User: The surface to be covered is a patch of strands, loops and a little helix on the single-stranded DNA-binding protein of an Actinomycetota bacterium. The binder is an 85-residue minibinder.

Target: MSRETLAKAATWAGKGEAMYVNNVILVGNLTSDPQLVENDNKVVNFRLAVNRWRKPPSESEGEEVKERTEFIDVECWGGQAENVNRSLQRGDRAIVAGQLKYERWNDAEGAPRSKVRIKAHAIGPSLEFQAIDR

Starting binder: SKEYEDFLELMREIGELAEELRDKFGLRSARSVIEGGKVEVNTNVKPGALSPEREKELEKEKKKTEKRVRKVYEEYLKKKKRRRQ

Here is the predicted structure of the unmutated complex.
Amino acid sequence: MSRETLAKAATWAGKGEAMYVNNVILVGNLTSDPQLVENDNKVVNFRLAVNRWRKPPSESEGEEVKERTEFIDVECWGGQAENVNRSLQRGDRAIVAGQLKYERWNDAEGAPRSKVRIKAHAIGPSLEFQAIDR
Amino acid sequence: SKEYEDFLELMREIGELAEELRDKFGLRSARSVIEGGKVEVNTNVKPGALSPEREKELEKEKKKTEKRVRKVYEEYLKKKKRRRQ
Repeated sequence: MSRETLAKAATWAGKGEAMYVNNVILVGNLTSDPQLVENDNKVVNFRLAVNRWRKPPSESEGEEVKERTEFIDVECWGGQAENVNRSLQRGDRAIVAGQLKYERWNDAEGAPRSKVRIKAHAIGPSLEFQAIDR
Repeated sequence: SKEYEDFLELMREIGELAEELRDKFGLRSARSVIEGGKVEVNTNVKPGALSPEREKELEKEKKKTEKRVRKVYEEYLKKKKRRRQ
């Protein structure tokens, strides 16, 4: 590694811009069939039900764990969108890796609204509870 | 963005229309595909899974759903064209 390369690395670390990290991995079940639309590019959207399960502290053994379901919108583009539309349907469990997108707007009454969605770069079926037929 | 919000609304609306068809016939799935301006609704019903009479009824309702999806898509395209001007 040259002195110039080391100097650039040090400068970046000491005076560079803050690092941008935005990676999300979720596992859940599709709540609806994916719908495919080709506008400028192919896109599919679906909603993923993500269950949150917590066990209370050990001294609370035997207590019921409160289950919480979160609904997260997922979008996927291009060839993967076509593959998702052909391969996944409502009820299927999927693993989604992507980037969190947070949007805000005001509705027709002027009230503030916000929405979280995932722009997926990788989607696969989850084998947690079932095998894939060959 | 407002263009993206319009697109998300489109996706939700066509999904709801497909769900109506799915629920009416007790199907496992129903999906809309819009490619090259063409609208197609697929139910993935295997050949022979329905009586000929029910199969004919399903095809009729699929075409009706496709028309509704096309109308929703056309409204989206009008919004998209207007924003580009």

How are substitutions judged?

Expert: Each round compares a variant with the running best, initially the starting binder, which has no reliable placement on the target. Nothing here is measured: all structures and effects on binding are computed predictions.

User: How does G15D, in the binder's first helix, fare against the running best?

Expert: It is predicted to fare worse. Aspartate adds a negative side chain where Gly15 has none, but neither version docks reliably, so contacts cannot explain the decline.

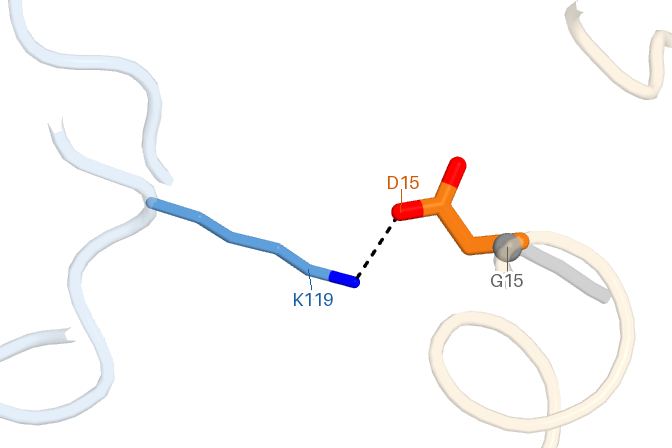
G15D near target Lys119, with the old side chain gray, the new one orange and target residues blue. The close-ups each come from a single predicted structure, whose polar contacts are dashed; the discussion ignores those that don't recur across predictions.

User: How would R31E, in the binder's first strand, change its engagement with the target?

Expert: It weakens the predicted engagement. The charge flips from positive to negative, though without a dependable pose for either design, no target partner can be blamed.

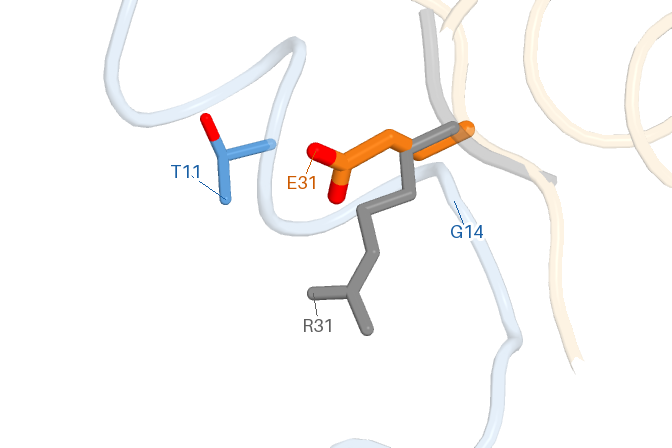
R31E with target Thr11 and Gly14.

User: With Y4D in its first helix, would the binder hold on more firmly?

Expert: No, it is expected to hold about as firmly as before. An aromatic ring gives way to a short acid, and the placement stays uncertain. The starting binder remains the running best.

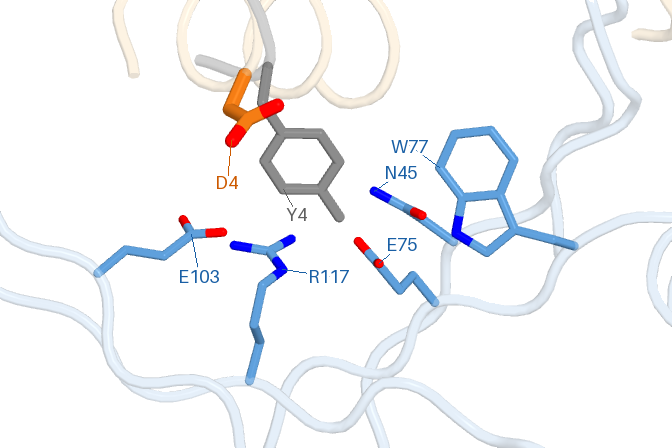
Y4D with target Asn45, Glu75, Trp77, Glu103 and Arg117.

User: Would a variant with L10W and E35N bind better or worse than the running best?

Expert: Worse, by prediction. The binder's first helix gains a bulky ring and its strand loses a negative charge. There are no trustworthy contacts to compare, and the two effects cannot be separated.

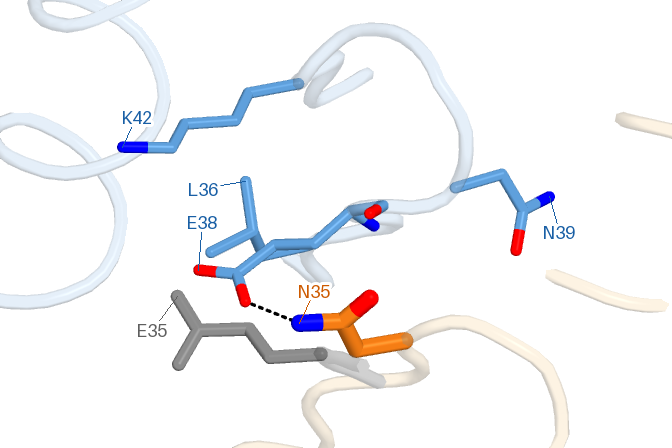
E35N with target Leu36, Glu38, Asn39 and Lys42.

User: Does I14W tend to improve or spoil binding?

Expert: It tends to spoil predicted binding. Tryptophan may be too bulky for this spot in the binder's first helix, but that is a guess, since neither design settles into a clear position.

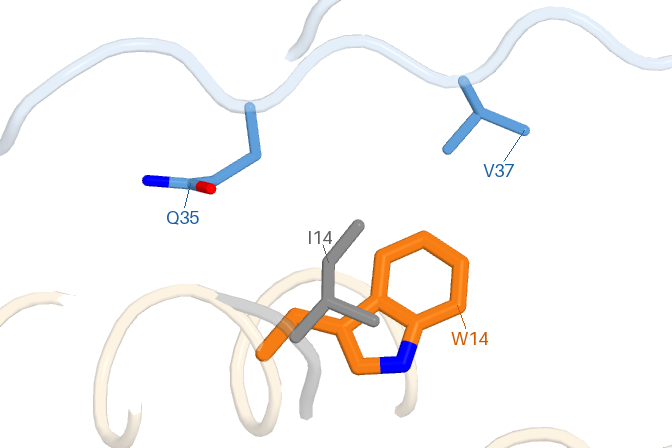
I14W with target Gln35 and Val37.

User: How does A30V, in the loop just before the binder's strand, compare with the running best?

Expert: It fares better in the predictions and becomes the running best. The binder now has a well-defined pose, with the backbone of Val30 hydrogen bonding to target Asp33 and Gln35. Alanine has the same backbone groups, so the benefit is probably indirect: branched valine favors an extended chain and may hold the loop in a shape that suits the target.

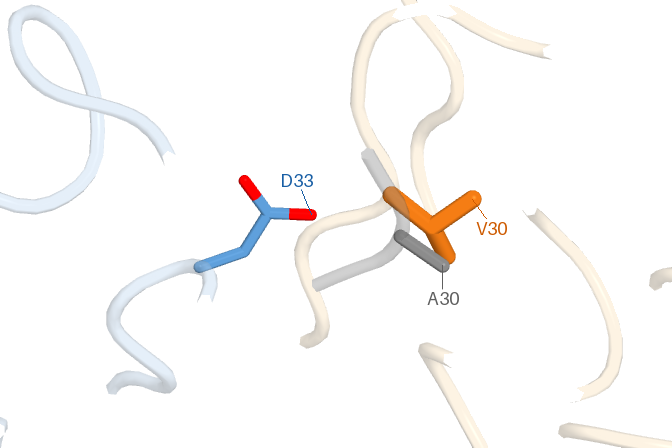
A30V with target Asp33.

User: What does S32A, in the binder's strand, do to engagement?

Expert: It leaves modelled engagement essentially unchanged. Alanine gives up the hydrogen bond from the Ser32 hydroxyl to target Gln35, but keeps the backbone bonds to target Gln35 and Leu36. That suggests the main chain does most of the work here. The running best keeps serine.

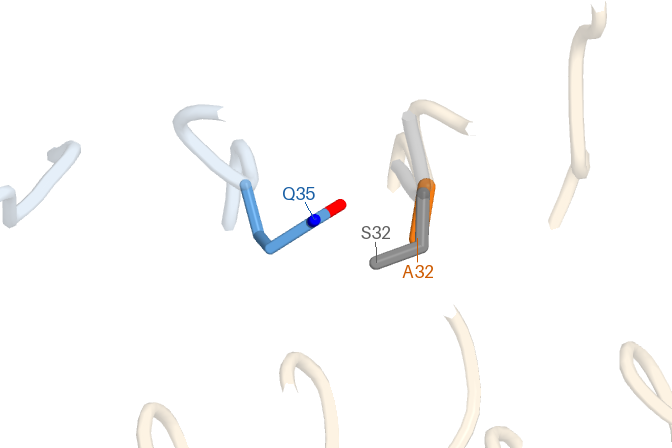
S32A with target Gln35.

User: Would R31E give a firmer hold now that the binder carries Val30?

Expert: No, the predicted hold is far weaker. Binder Arg31 hydrogen bonds to the backbone of target Asn85, and with glutamate the binder no longer docks reliably. Arginine can donate a hydrogen bond to a backbone carbonyl, whereas charged glutamate cannot, which plausibly accounts for the loss.

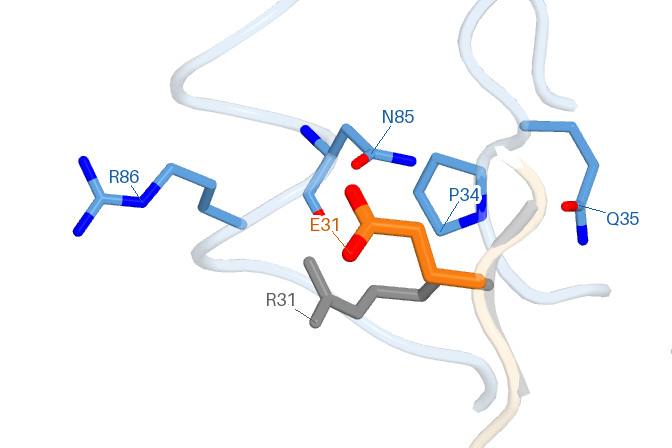
R31E with target Pro34, Gln35, Asn85 and Arg86.

User: Would I34P, further along the strand, bind better or worse?

Expert: Far worse, according to the prediction. Binder Ile34 pairs backbone to backbone with target Leu36 and Glu38 while its side chain rests against Val37. The proline variant has no clear pose. Proline lacks an amide hydrogen and restricts the backbone, so it probably distorts the strand that lies alongside the target's.

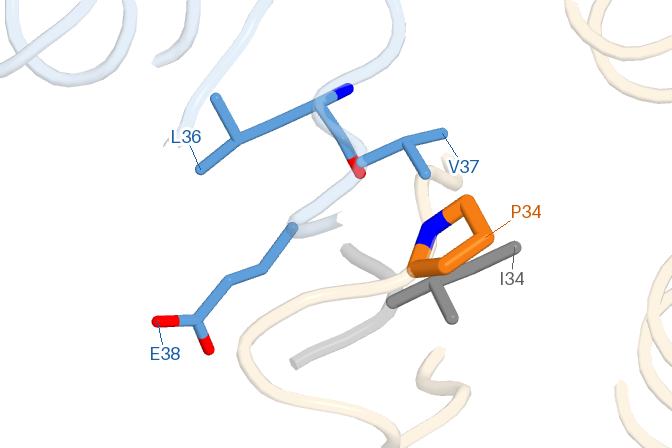
I34P with target Leu36, Val37 and Glu38.

User: Is Y76R, in the binder's second helix, likely to improve binding or spoil it?

Expert: It is predicted to spoil it. Binder Tyr76 both lies against target Asn39 and hydrogen bonds to it, and with arginine the placement becomes uncertain. Arginine can also form hydrogen bonds, but its flexible, charged chain may be a poor replacement for a flat ring against this loop.

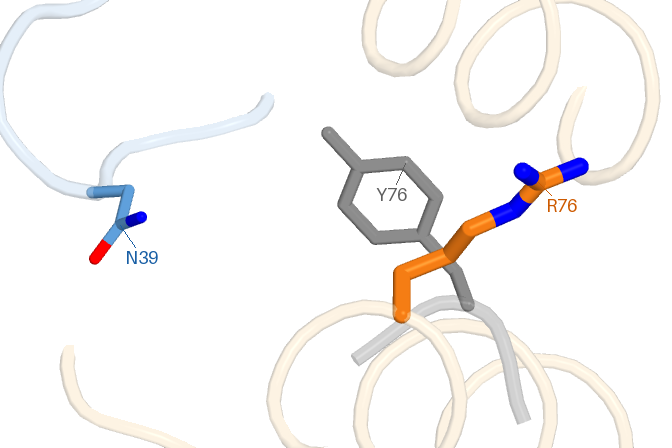
Y76R with target Asn39.

User: How do I34K and Y76F fare together?

Expert: About equally with the running best in the predictions, so neither is carried forward. Binder Phe76 still leans on target Asn39 without the hydrogen bond, consistent with the ring being the useful part. Binder Lys34 only grazes target Glu38, losing isoleucine's backbone pairing and its contact with Val37. Binder Tyr4, Met11 and Val33 also lose contacts with target Glu75, Val44 and Leu36, respectively. The contacts do not explain why these losses cost so little, but they hint that proline at position 34 does more harm than simply removing local bonds.

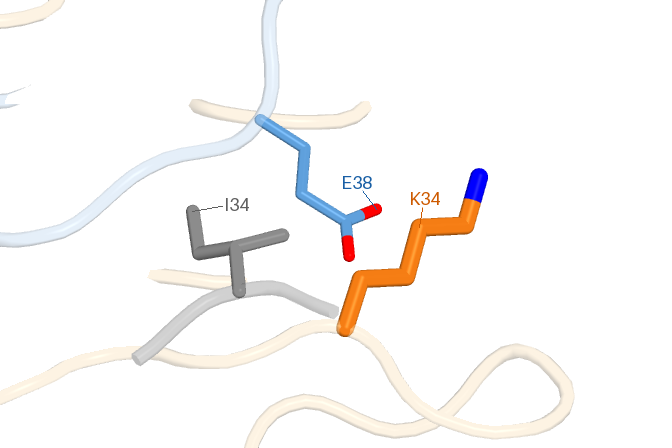
I34K with target Glu38.

User: How would S1H, at the start of the binder chain, change engagement?

Expert: Predicted engagement stays about the same. Serine and histidine both just brush target Glu103, so the larger side chain seems to find nothing to grip. Ser1 stays.

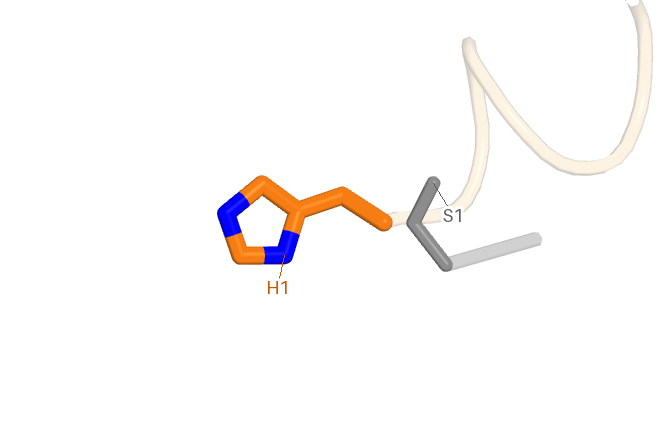
S1H, with no target residue near enough to be drawn.

User: Would I14N with E35Q make the binder hold more firmly?

Expert: No, less firmly, as modelled. Binder Ile14 sits against target Gln35, and binder Glu35 forms a salt bridge with target Lys42, despite lying near the like-charged Glu38. The variant cannot be placed with confidence. Losing the nonpolar packing, the salt bridge or both may outweigh any relief from repulsion, but this round cannot tell which.

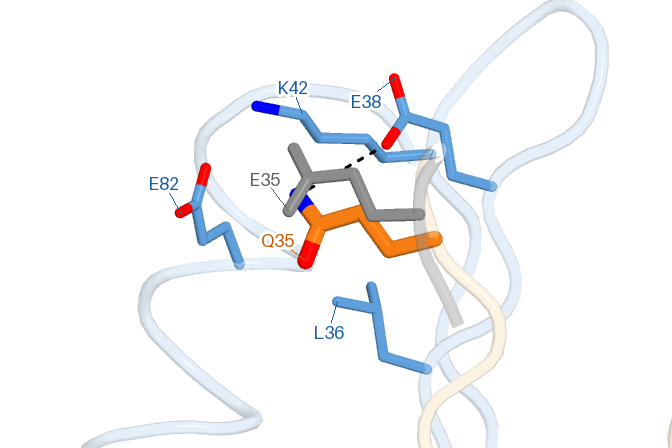
E35Q with target Leu36, Glu38, Lys42 and Glu82.

User: Does R31W bind better or worse than the running best?

Expert: Its computed binding is far worse. The hydrogen bond from binder Arg31 to the backbone of target Asn85 disappears along with any dependable pose. Tryptophan is neutral, so negative charge is not the only way to upset this site. Its large, rigid ring may not fit with its donor pointing toward the target backbone.

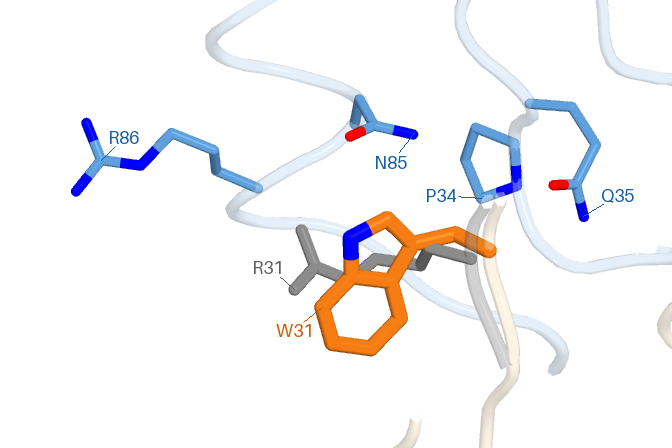
R31W with target Pro34, Gln35, Asn85 and Arg86.

User: Does K2S, in the loop before the binder's first helix, tend to improve or spoil binding?

Expert: It improves predicted binding greatly and joins A30V in the running best. Binder Lys2 has no lasting contact with the target, whereas Ser2 nestles against target Trp105, and binder Tyr4 now meets that ring too. In exchange, Tyr4 loses hydrogen bonds to target Glu75 and Arg117, and binder Met11 leaves target Val44. A small, neutral side chain probably lets this end of the helix settle against the tryptophan, which appears to be worth more than the lost contacts.

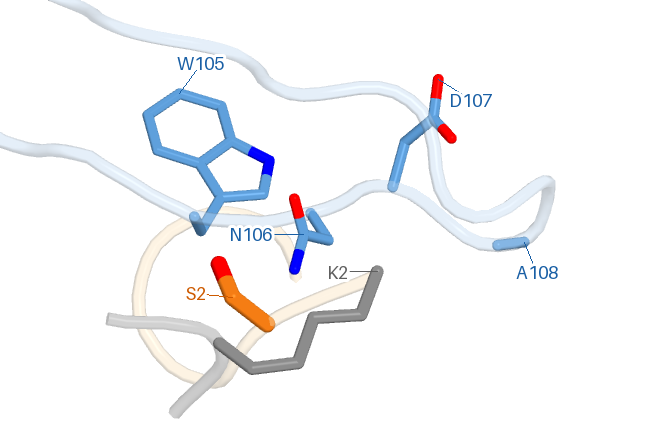
K2S with target Trp105, Asn106, Asp107 and Ala108.

User: How does the variant with R31H and G36K fare against the running best?

Expert: It is predicted to fare better, and both substitutions are kept. Going into this round, binder Arg31 hydrogen bonds to target Gln89 and the backbones of Asn85, Arg86 and Leu88, and rests against Asn85. His31 keeps the bonds to the Asn85 and Leu88 backbones and fits against target Asp33, Pro34 and Asn85. Its compact ring may supply the donor that glutamate lacks without the bulk of tryptophan.

In the loop after the binder's strand, Lys36 makes the same backbone hydrogen bond to target Glu38 as Gly36, and its positive charge may suit that acidic neighbor. Binder Glu35 stops packing against target Lys42, though their salt bridge remains. Neither substitution appears alone, so neither can take the credit.

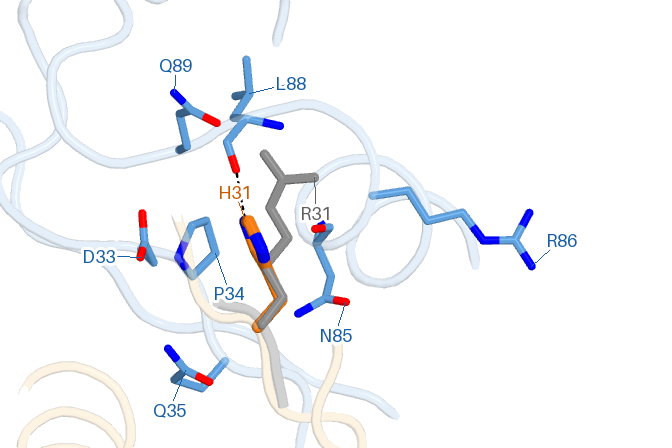
R31H with target Asp33, Pro34, Gln35, Asn85, Arg86, Leu88 and Gln89.

User: Which design is best overall?

Expert: The one carrying K2S, A30V, R31H and G36K. It is predicted to bind far better than the starting binder, with a confidently modelled interface.

Final binder: SSEYEDFLELMREIGELAEELRDKFGLRSVHSVIEKGKVEVNTNVKPGALSPEREKELEKEKKKTEKRVRKVYEEYLKKKKRRRQ

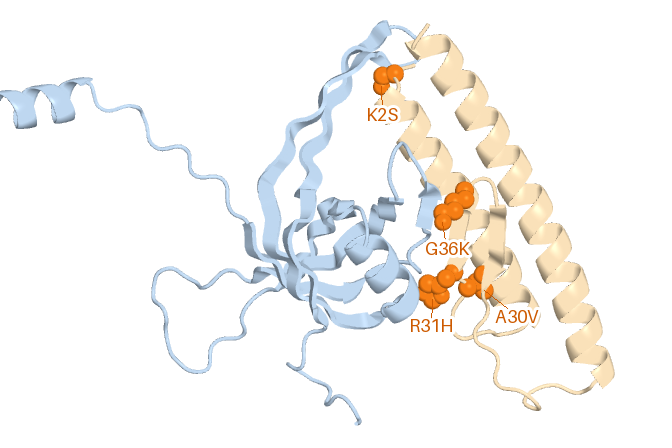
The whole final complex, with the target pale blue, the binder pale orange and side chains that differ from the start as orange spheres.

User: What does this target want from a binder?

Expert: The predictions favor a binder strand whose backbone, at positions 32 and 34, pairs with target Leu36 and Glu38. Leading into it, they favor valine over alanine at 30, and a hydrogen bond donor such as histidine or arginine at 31, facing the backbone of target Asn85. They also favor a small residue such as serine at binder position 2, where it joins Tyr4 against target Trp105.

An aromatic ring at binder position 76 seems to suit target Asn39. Binder Ile14 against target Gln35 and binder Glu35 beside target Lys42 look worth keeping, on less direct evidence. The modelled interface also includes packing by binder Phe7, Met11 and Tyr73, and salt bridges from binder Arg22 to target Asp33 and from binder Lys80 and Arg84 to target Asp40, although no round varies these.

The clearest things to avoid, by these predictions, are proline at binder position 34 and glutamate or tryptophan at 31, followed by arginine at 76.